Variants of a minibinder against a helix-turn-helix transcriptional regulator

The target was a helix-turn-helix transcriptional regulator from Pseudomonadota.

Target sequence: IEAGIVERVRAALLELIPGGLATAEDVARSLAISKRTLQRRLGEEGASFKAVLADVRERLAWHYLDRSDLPYSQIAFLLGYQDPNSFFRAFSTWTGMTPDAARTRATR

Starting binder sequence: MLLKDLTKEQAKEVAKRLAEYVSKANRPLDEEDMKRFMESNGVTASEDFIRMLVQYVDFARADGLSVEQKERMFYRFILNSMQ

A model of the two together, with the target as the first chain:
Amino acid sequence: IEAGIVERVRAALLELIPGGLATAEDVARSLAISKRTLQRRLGEEGASFKAVLADVRERLAWHYLDRSDLPYSQIAFLLGYQDPNSFFRAFSTWTGMTPDAARTRATR
Amino acid sequence: MLLKDLTKEQAKEVAKRLAEYVSKANRPLDEEDMKRFMESNGVTASEDFIRMLVQYVDFARADGLSVEQKERMFYRFILNSMQ
């Protein structure tokens, strides 16, 4: 059974994020389909590219926050952000808290 | 040889070997394991690179990525880190 488009996009993002590039165009190219087809198929599963990207980045962020003492700037780099402030804003949007607050809560 | 001095072909080969190593591991891999791996491939990598690599490796093992997916992921990380 072939994976649905959301799962294929997630897999592609995991491979692309380490390179710093994670656009819908890049993912579509990786899957050998057009951006329009990608967006249509995501919509059929109730998703958008932006939402899937945010989900992947949030999952990775929690993984790194829970399992390492990496500086937040290094976590931002691992998530494909150009600078730490972009990561801080995104994390606040996803969770309602700062990375520091999240890490402190996890460790008690 | 410093990480930044690898050719793209060398980086690709290191990524392939790393993916195979990680996929065959039967225990979590740590910073010492990654440092030893890089040294065995003739590469001197910064402490920061090793710490970040360990986290990519840990995630890739936990998420169950294929050997081929790991290879592509590690290659892109190495290339990005050479800049």

All structures and outcomes here were computed rather than measured, with each mutation judged by comparing predicted interfaces.

The first candidate, N80I, ranked lower than the starting design, which remained the current lead. Asn80, on the binder's fourth helix, had donated a hydrogen bond to the backbone of target Pro18 and rested against target Gly19 and Phe77. Isoleucine cannot make that bond, a plausible reason for the loss, although the mutant could not be placed reliably enough to read its contacts.

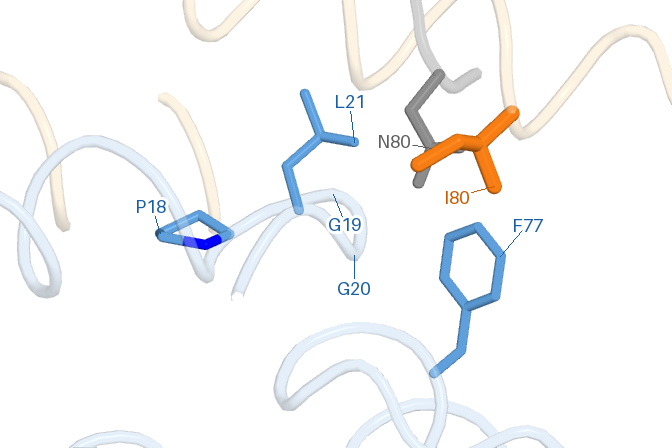
N80I near target Pro18, Gly19 and Phe77, with the old side chain in gray, the new one in orange and target residues in blue. These views use one predicted model apiece and draw its polar contacts as dashes; the discussion ignores those that don't recur across predictions.

R76N, also on helix 4, was predicted to bind far better and became the current lead. The arginine had leaned on target Leu16, whereas the shorter asparagine hydrogen-bonded to the backbone of target Glu15. A compact amide probably suited this stretch of main chain better than a long, charged side chain. The gain came despite losses on binder helix 3, where Asp48 gave up its hydrogen bond to target Gln74, Arg51 its salt bridge to target Asp69, and Gln55 its contact with target Ser68.

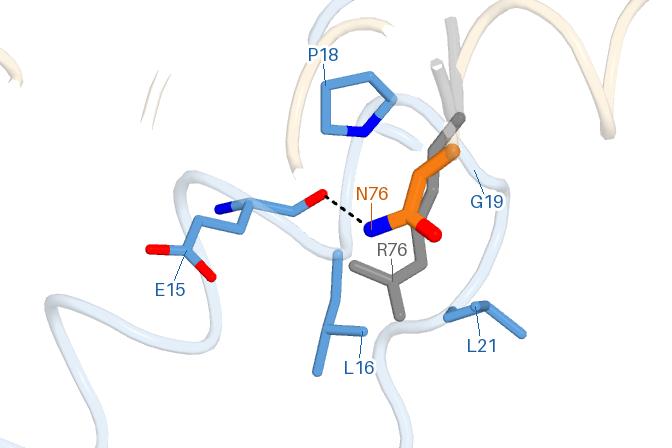
R76N beside target Glu15, Leu16 and Pro18.

L65M, in the loop between binder helices 3 and 4, ranked higher and was carried forward alongside R76N. Leucine had only grazed target Leu14, but methionine settled against it. The longer, unbranched side chain presumably had the reach to close a small hydrophobic gap.

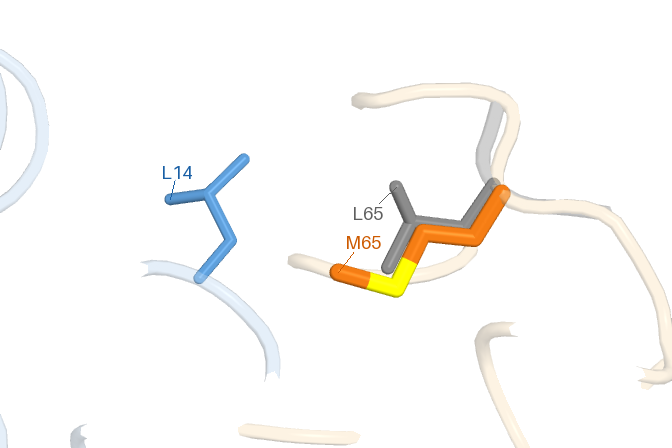
L65M next to target Leu14.

F77R, on helix 4, was predicted to be deleterious. The binder's Phe77 lay against target Pro18 in the current lead, and arginine kept that contact, but binder Tyr56 lost its hydrogen bond to the backbone of target Leu78. A flexible, charged side chain was probably a poor substitute for an aromatic face against the nonpolar proline ring.

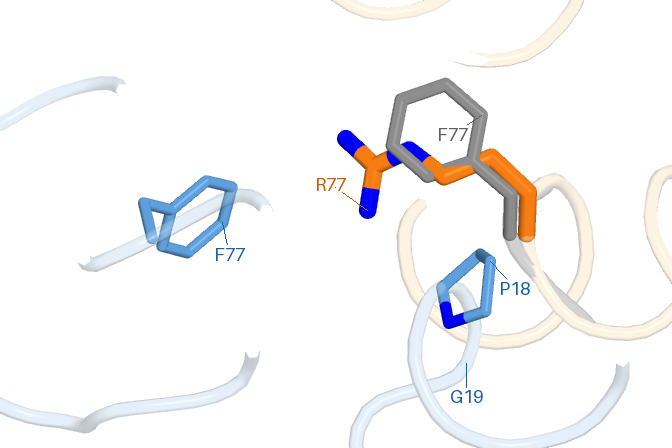
The binder's F77R with target Pro18, Gly19 and Phe77.

F77M gave a poorer predicted binder as well, so the phenylalanine stayed. Methionine still met target Pro18, and a backbone hydrogen bond appeared between binder Gln55 and target Tyr64, so the contacts alone did not explain the drop. Taken with the arginine result, it suggested that the ring's shape and rigidity mattered beyond simple hydrophobicity.

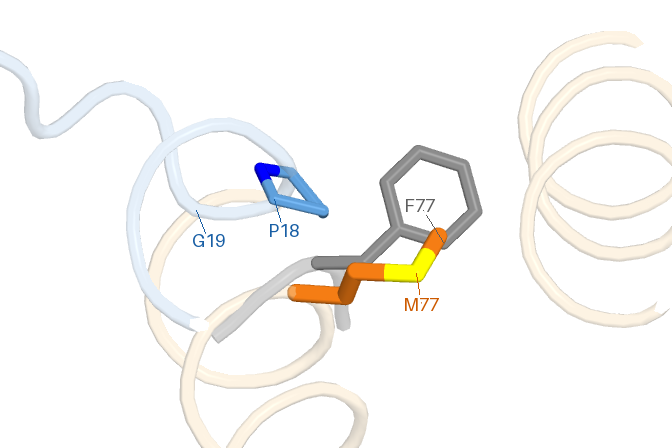
The binder's F77M facing target Pro18 and Gly19.

Y56L, on helix 3, was predicted to be beneficial and joined R76N and L65M in the current lead. Leucine sat against target Pro18 and Leu78 just as tyrosine had, though without the hydrogen bond to the Leu78 backbone. Binder Gln55 also lost touch with that target leucine, but binder Asp48 now nestled against target Gln74 and hydrogen-bonded to it again, and binder Arg51 reached target Pro71. The smaller side chain may have let this part of the helix seat more closely.

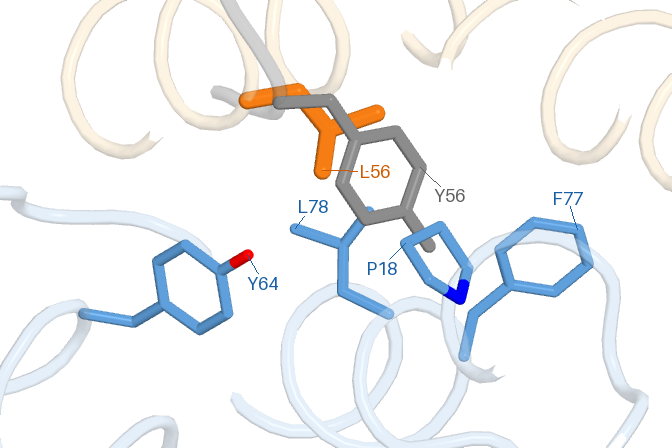
Y56L among target Pro18, Tyr64, Phe77 and Leu78.

Q69R, on helix 4, was predicted to be neutral and was not kept. Glutamine had simply rested on target Glu15. Arginine added a salt bridge to it, along with packing and a backbone hydrogen bond at target Ala11. Binder Arg72, however, stopped lying against that same glutamate, so the two arginines may have been competing for one partner.

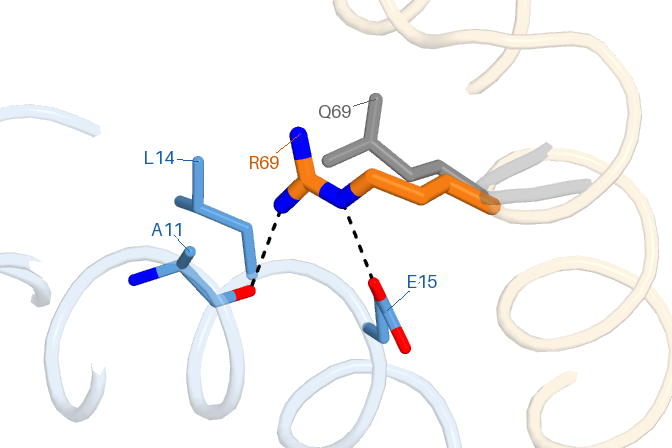
Q69R alongside target Ala11, Leu14 and Glu15.

With D63E, on helix 3, the candidate ranked about level with the current lead, which stood. Either acid formed a salt bridge with target Arg59. The longer glutamate also touched target Leu14, but binder Met65 lost its hold there, which looked like an even trade.

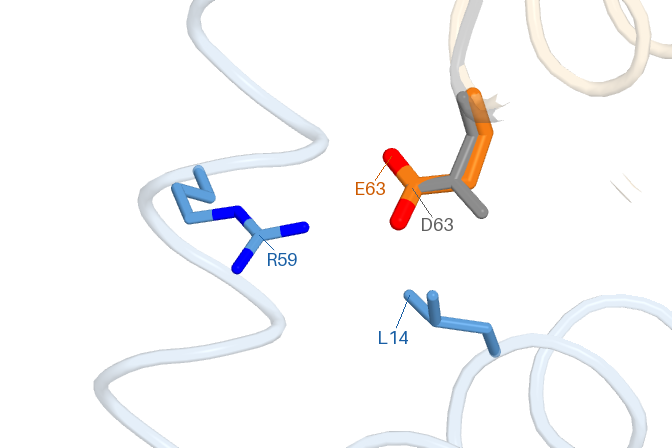
D63E with target Leu14 and Arg59.

Q55Y was predicted to be tolerated, without displacing the current lead. On helix 3, glutamine lay across target Tyr64, Ser68 and Leu70, and tyrosine covered the same residues while extending to target Arg67. There was evidently room for a ring, but the extra surface brought no clear advantage.

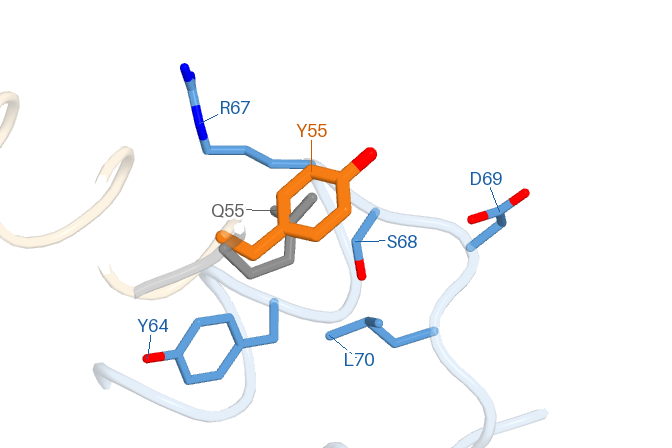
Q55Y against target Tyr64, Arg67, Ser68 and Leu70.

N80R left the ranking essentially unchanged, and asparagine was retained. Arginine preserved the hydrogen bond to the backbone of target Pro18, added others to the backbones of target Phe77 and Tyr81, and spread onto target Gly20 and Gly80. Elsewhere, binder Asp48 fitted less snugly against target Gln74. Set beside N80I, this suggested that a side-chain hydrogen-bond donor was what position 80 needed, and that further reach added little.

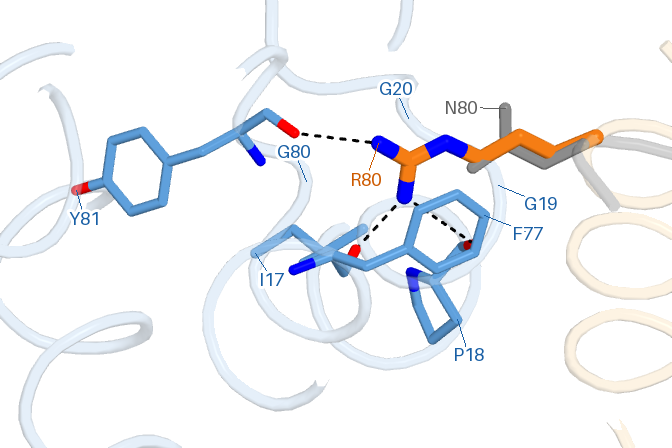
N80R amid target Pro18, Gly19, Gly20, Phe77, Gly80 and Tyr81.

D58Q, on helix 3, was predicted to bind about as well as the current lead and was not adopted. Aspartate had made a hydrogen bond to target His63 and a salt bridge to target Arg67, while glutamine found no consistent partner. Those polar interactions apparently contributed little overall, as can happen where water competes for the same groups.

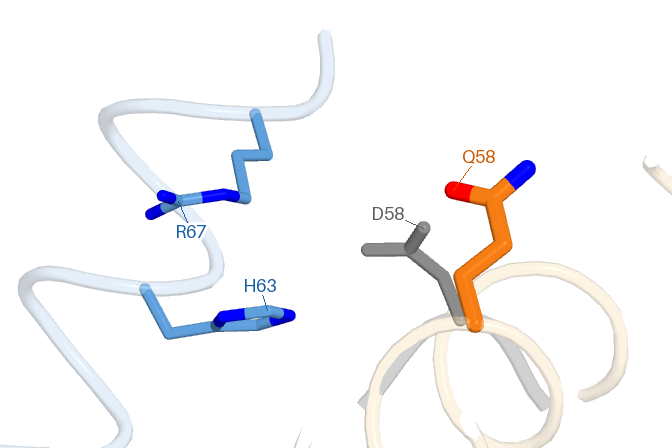
D58Q opposite target His63 and Arg67.

S81F, on helix 4, ranked about the same and was set aside. Serine had scarcely reached the target's Phe77, whereas phenylalanine made real contact with it. Pairing aromatic rings is often favorable, but any benefit here was either small or offset by the looser packing of binder Asp48 against target Gln74.

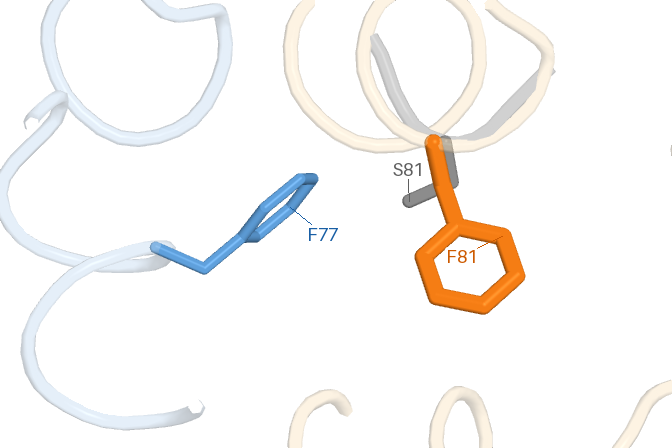
S81F beside the target's Phe77.

N76R, which restored the starting residue, was predicted to bind worse, and Asn76 stayed. Arginine gave up the hydrogen bond to the backbone of target Glu15. In exchange it lay on target Leu16, bonded to the backbones of target Leu16 and Leu21, and formed a salt bridge with target Asp26, while binder Asn80 came away from target Phe77. Asparagine had thus outranked arginine in two backgrounds, perhaps because ordering and desolvating the long side chain cost more than its contacts returned.

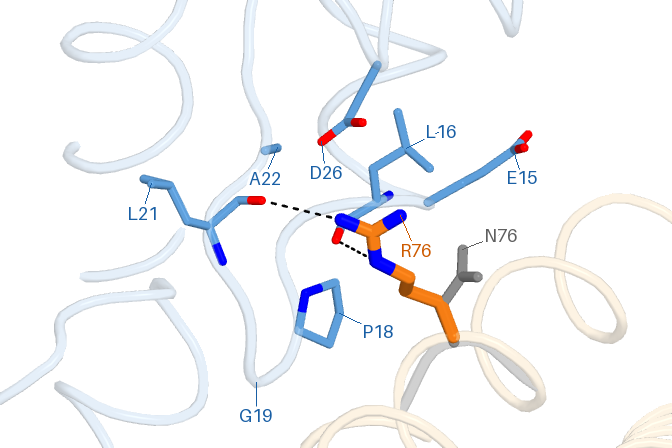
N76R with target Glu15, Leu16, Leu21 and Asp26.

F59I, on helix 3, was predicted to be neutral, leaving the current lead in place. Phenylalanine spanned target Leu14, Arg59, Leu60 and His63, of which isoleucine kept only Leu60 and His63. Binder Asp58 lost its polar links to target His63 and Arg67, and binder Arg51 left target Pro71, while binder Asp63 picked up target Leu14. A smaller hydrophobic residue seemed sufficient here.

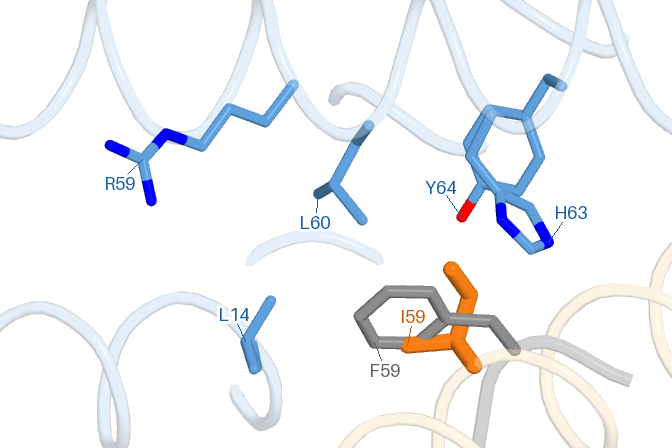
F59I surrounded by target Leu14, Arg59, Leu60 and His63.

The R51H candidate ranked on a par with the current lead and was not carried forward. From helix 3, arginine had paired with target Asp69 and lain against Pro71 in the same target loop. Histidine merely brushed target Leu70 and Gln74, and binder Asp48 lost its packing against the latter. The salt bridge therefore appeared dispensable, consistent with its earlier loss under R76N.

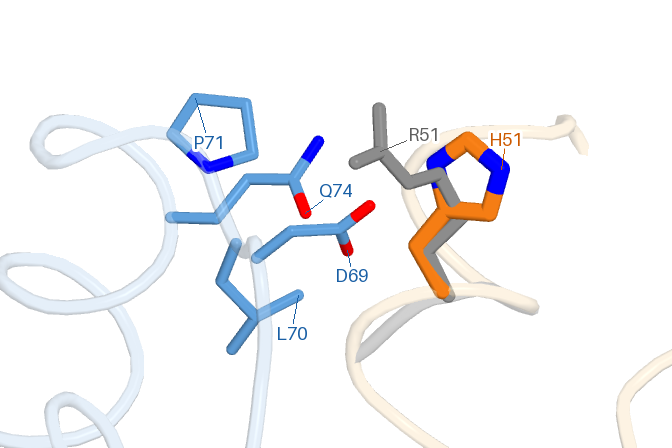
R51H near target Asp69, Leu70, Pro71 and Gln74.

A62E, also on helix 3, made no appreciable difference to predicted binding, so alanine remained. It had hardly touched target His63, whereas glutamate hydrogen-bonded to that residue and formed a salt bridge with target Arg67. Meanwhile binder Arg51 slipped off target Pro71. This mirrored D58Q, since neither adding nor removing an acid opposite these target residues moved the ranking.

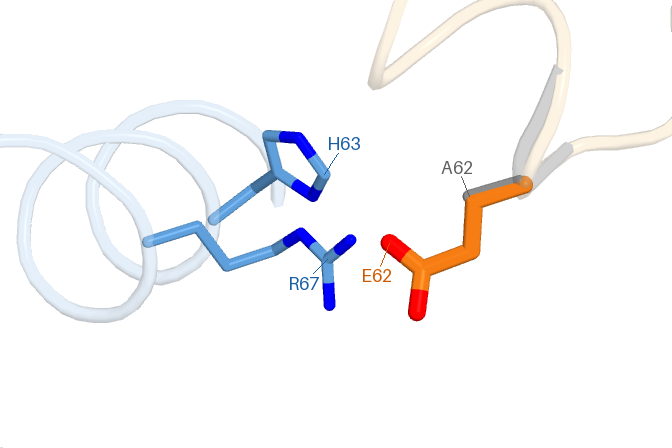
A62E facing target His63 and Arg67.

M73H, on helix 4, was predicted to be damaging and was dropped. Methionine had lain along target Glu15 and Pro18. Histidine kept the proline contact and hydrogen-bonded to the backbone of target Leu14, but lost the glutamate. Binder Phe59 gained target Tyr64, while binder Asp48 and Arg51 lost packing against target Gln74 and Pro71, respectively. A stiff, polar ring probably followed this surface less well than a pliable, nonpolar chain.

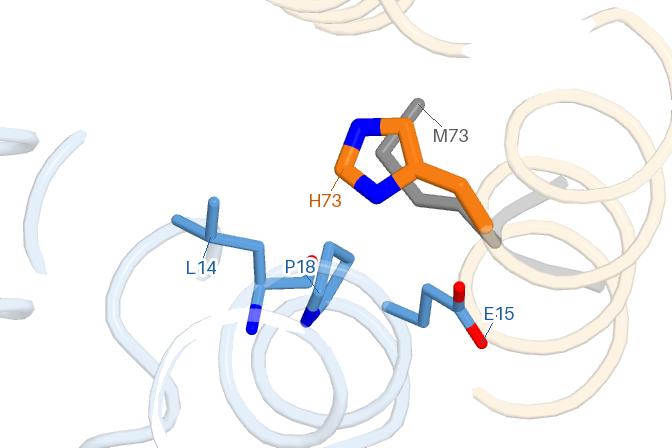
M73H next to target Leu14, Glu15 and Pro18.

L56F ranked far lower than the current lead. Phenylalanine touched target Pro18 and Leu78 as leucine had, but the contacts that had arrived with Y56L disappeared. Binder Asp48 lost both its hydrogen bond and its packing with target Gln74, and binder Arg51 parted from target Pro71. With tyrosine and phenylalanine both ranking below leucine, the likeliest reading was that an aromatic ring was too bulky here and propped helix 3 away from the target.

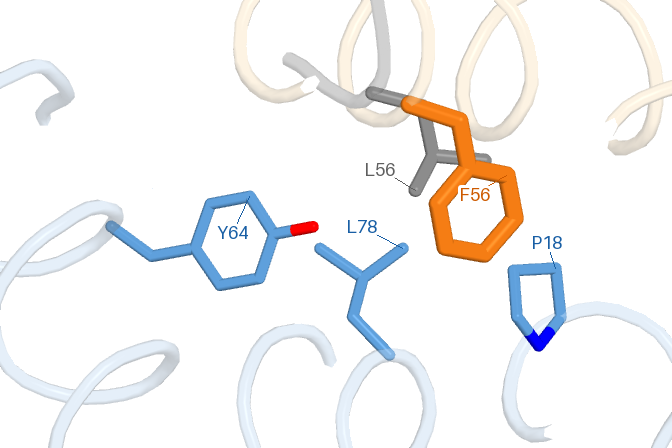
L56F among target Pro18, Tyr64 and Leu78.

The best design overall was R76N+L65M+Y56L, which was predicted to bind far better than the start and had a confidently modelled interface.

Final binder sequence: MLLKDLTKEQAKEVAKRLAEYVSKANRPLDEEDMKRFMESNGVTASEDFIRMLVQLVDFARADGMSVEQKERMFYNFILNSMQ

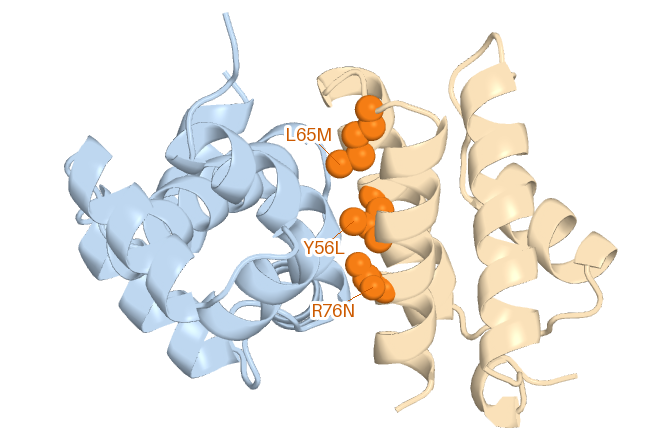
The whole final complex, with the target in pale blue, the binder in pale orange and the side chains changed by R76N+L65M+Y56L as orange spheres.

Taken together, the predictions favored a binder whose third and fourth helices covered target Pro18, Phe77 and Leu78 with nonpolar side chains of well-matched size. On the binder, that meant leucine at 56, methionine at 73 and phenylalanine at 77, supported by Met52, which was never varied. Methionine at 65 extended the cover to target Leu14, and either phenylalanine or isoleucine served at 59. Along the target backbone at Glu15 and Pro18, the preference was for a compact asparagine at binder position 76 and a hydrogen-bond donor, asparagine or arginine, at 80.

The binder residues to avoid, by these predictions, were tyrosine and phenylalanine at 56, histidine at 73, arginine at 76, arginine or methionine at 77, and isoleucine at 80. Positions 51, 55, 58, 62, 63, 69 and 81 each accepted the one substitution tried without clear gain or loss. Extra salt bridges did not raise the ranking, and this target appeared to reward a close fit above a longer list of contacts.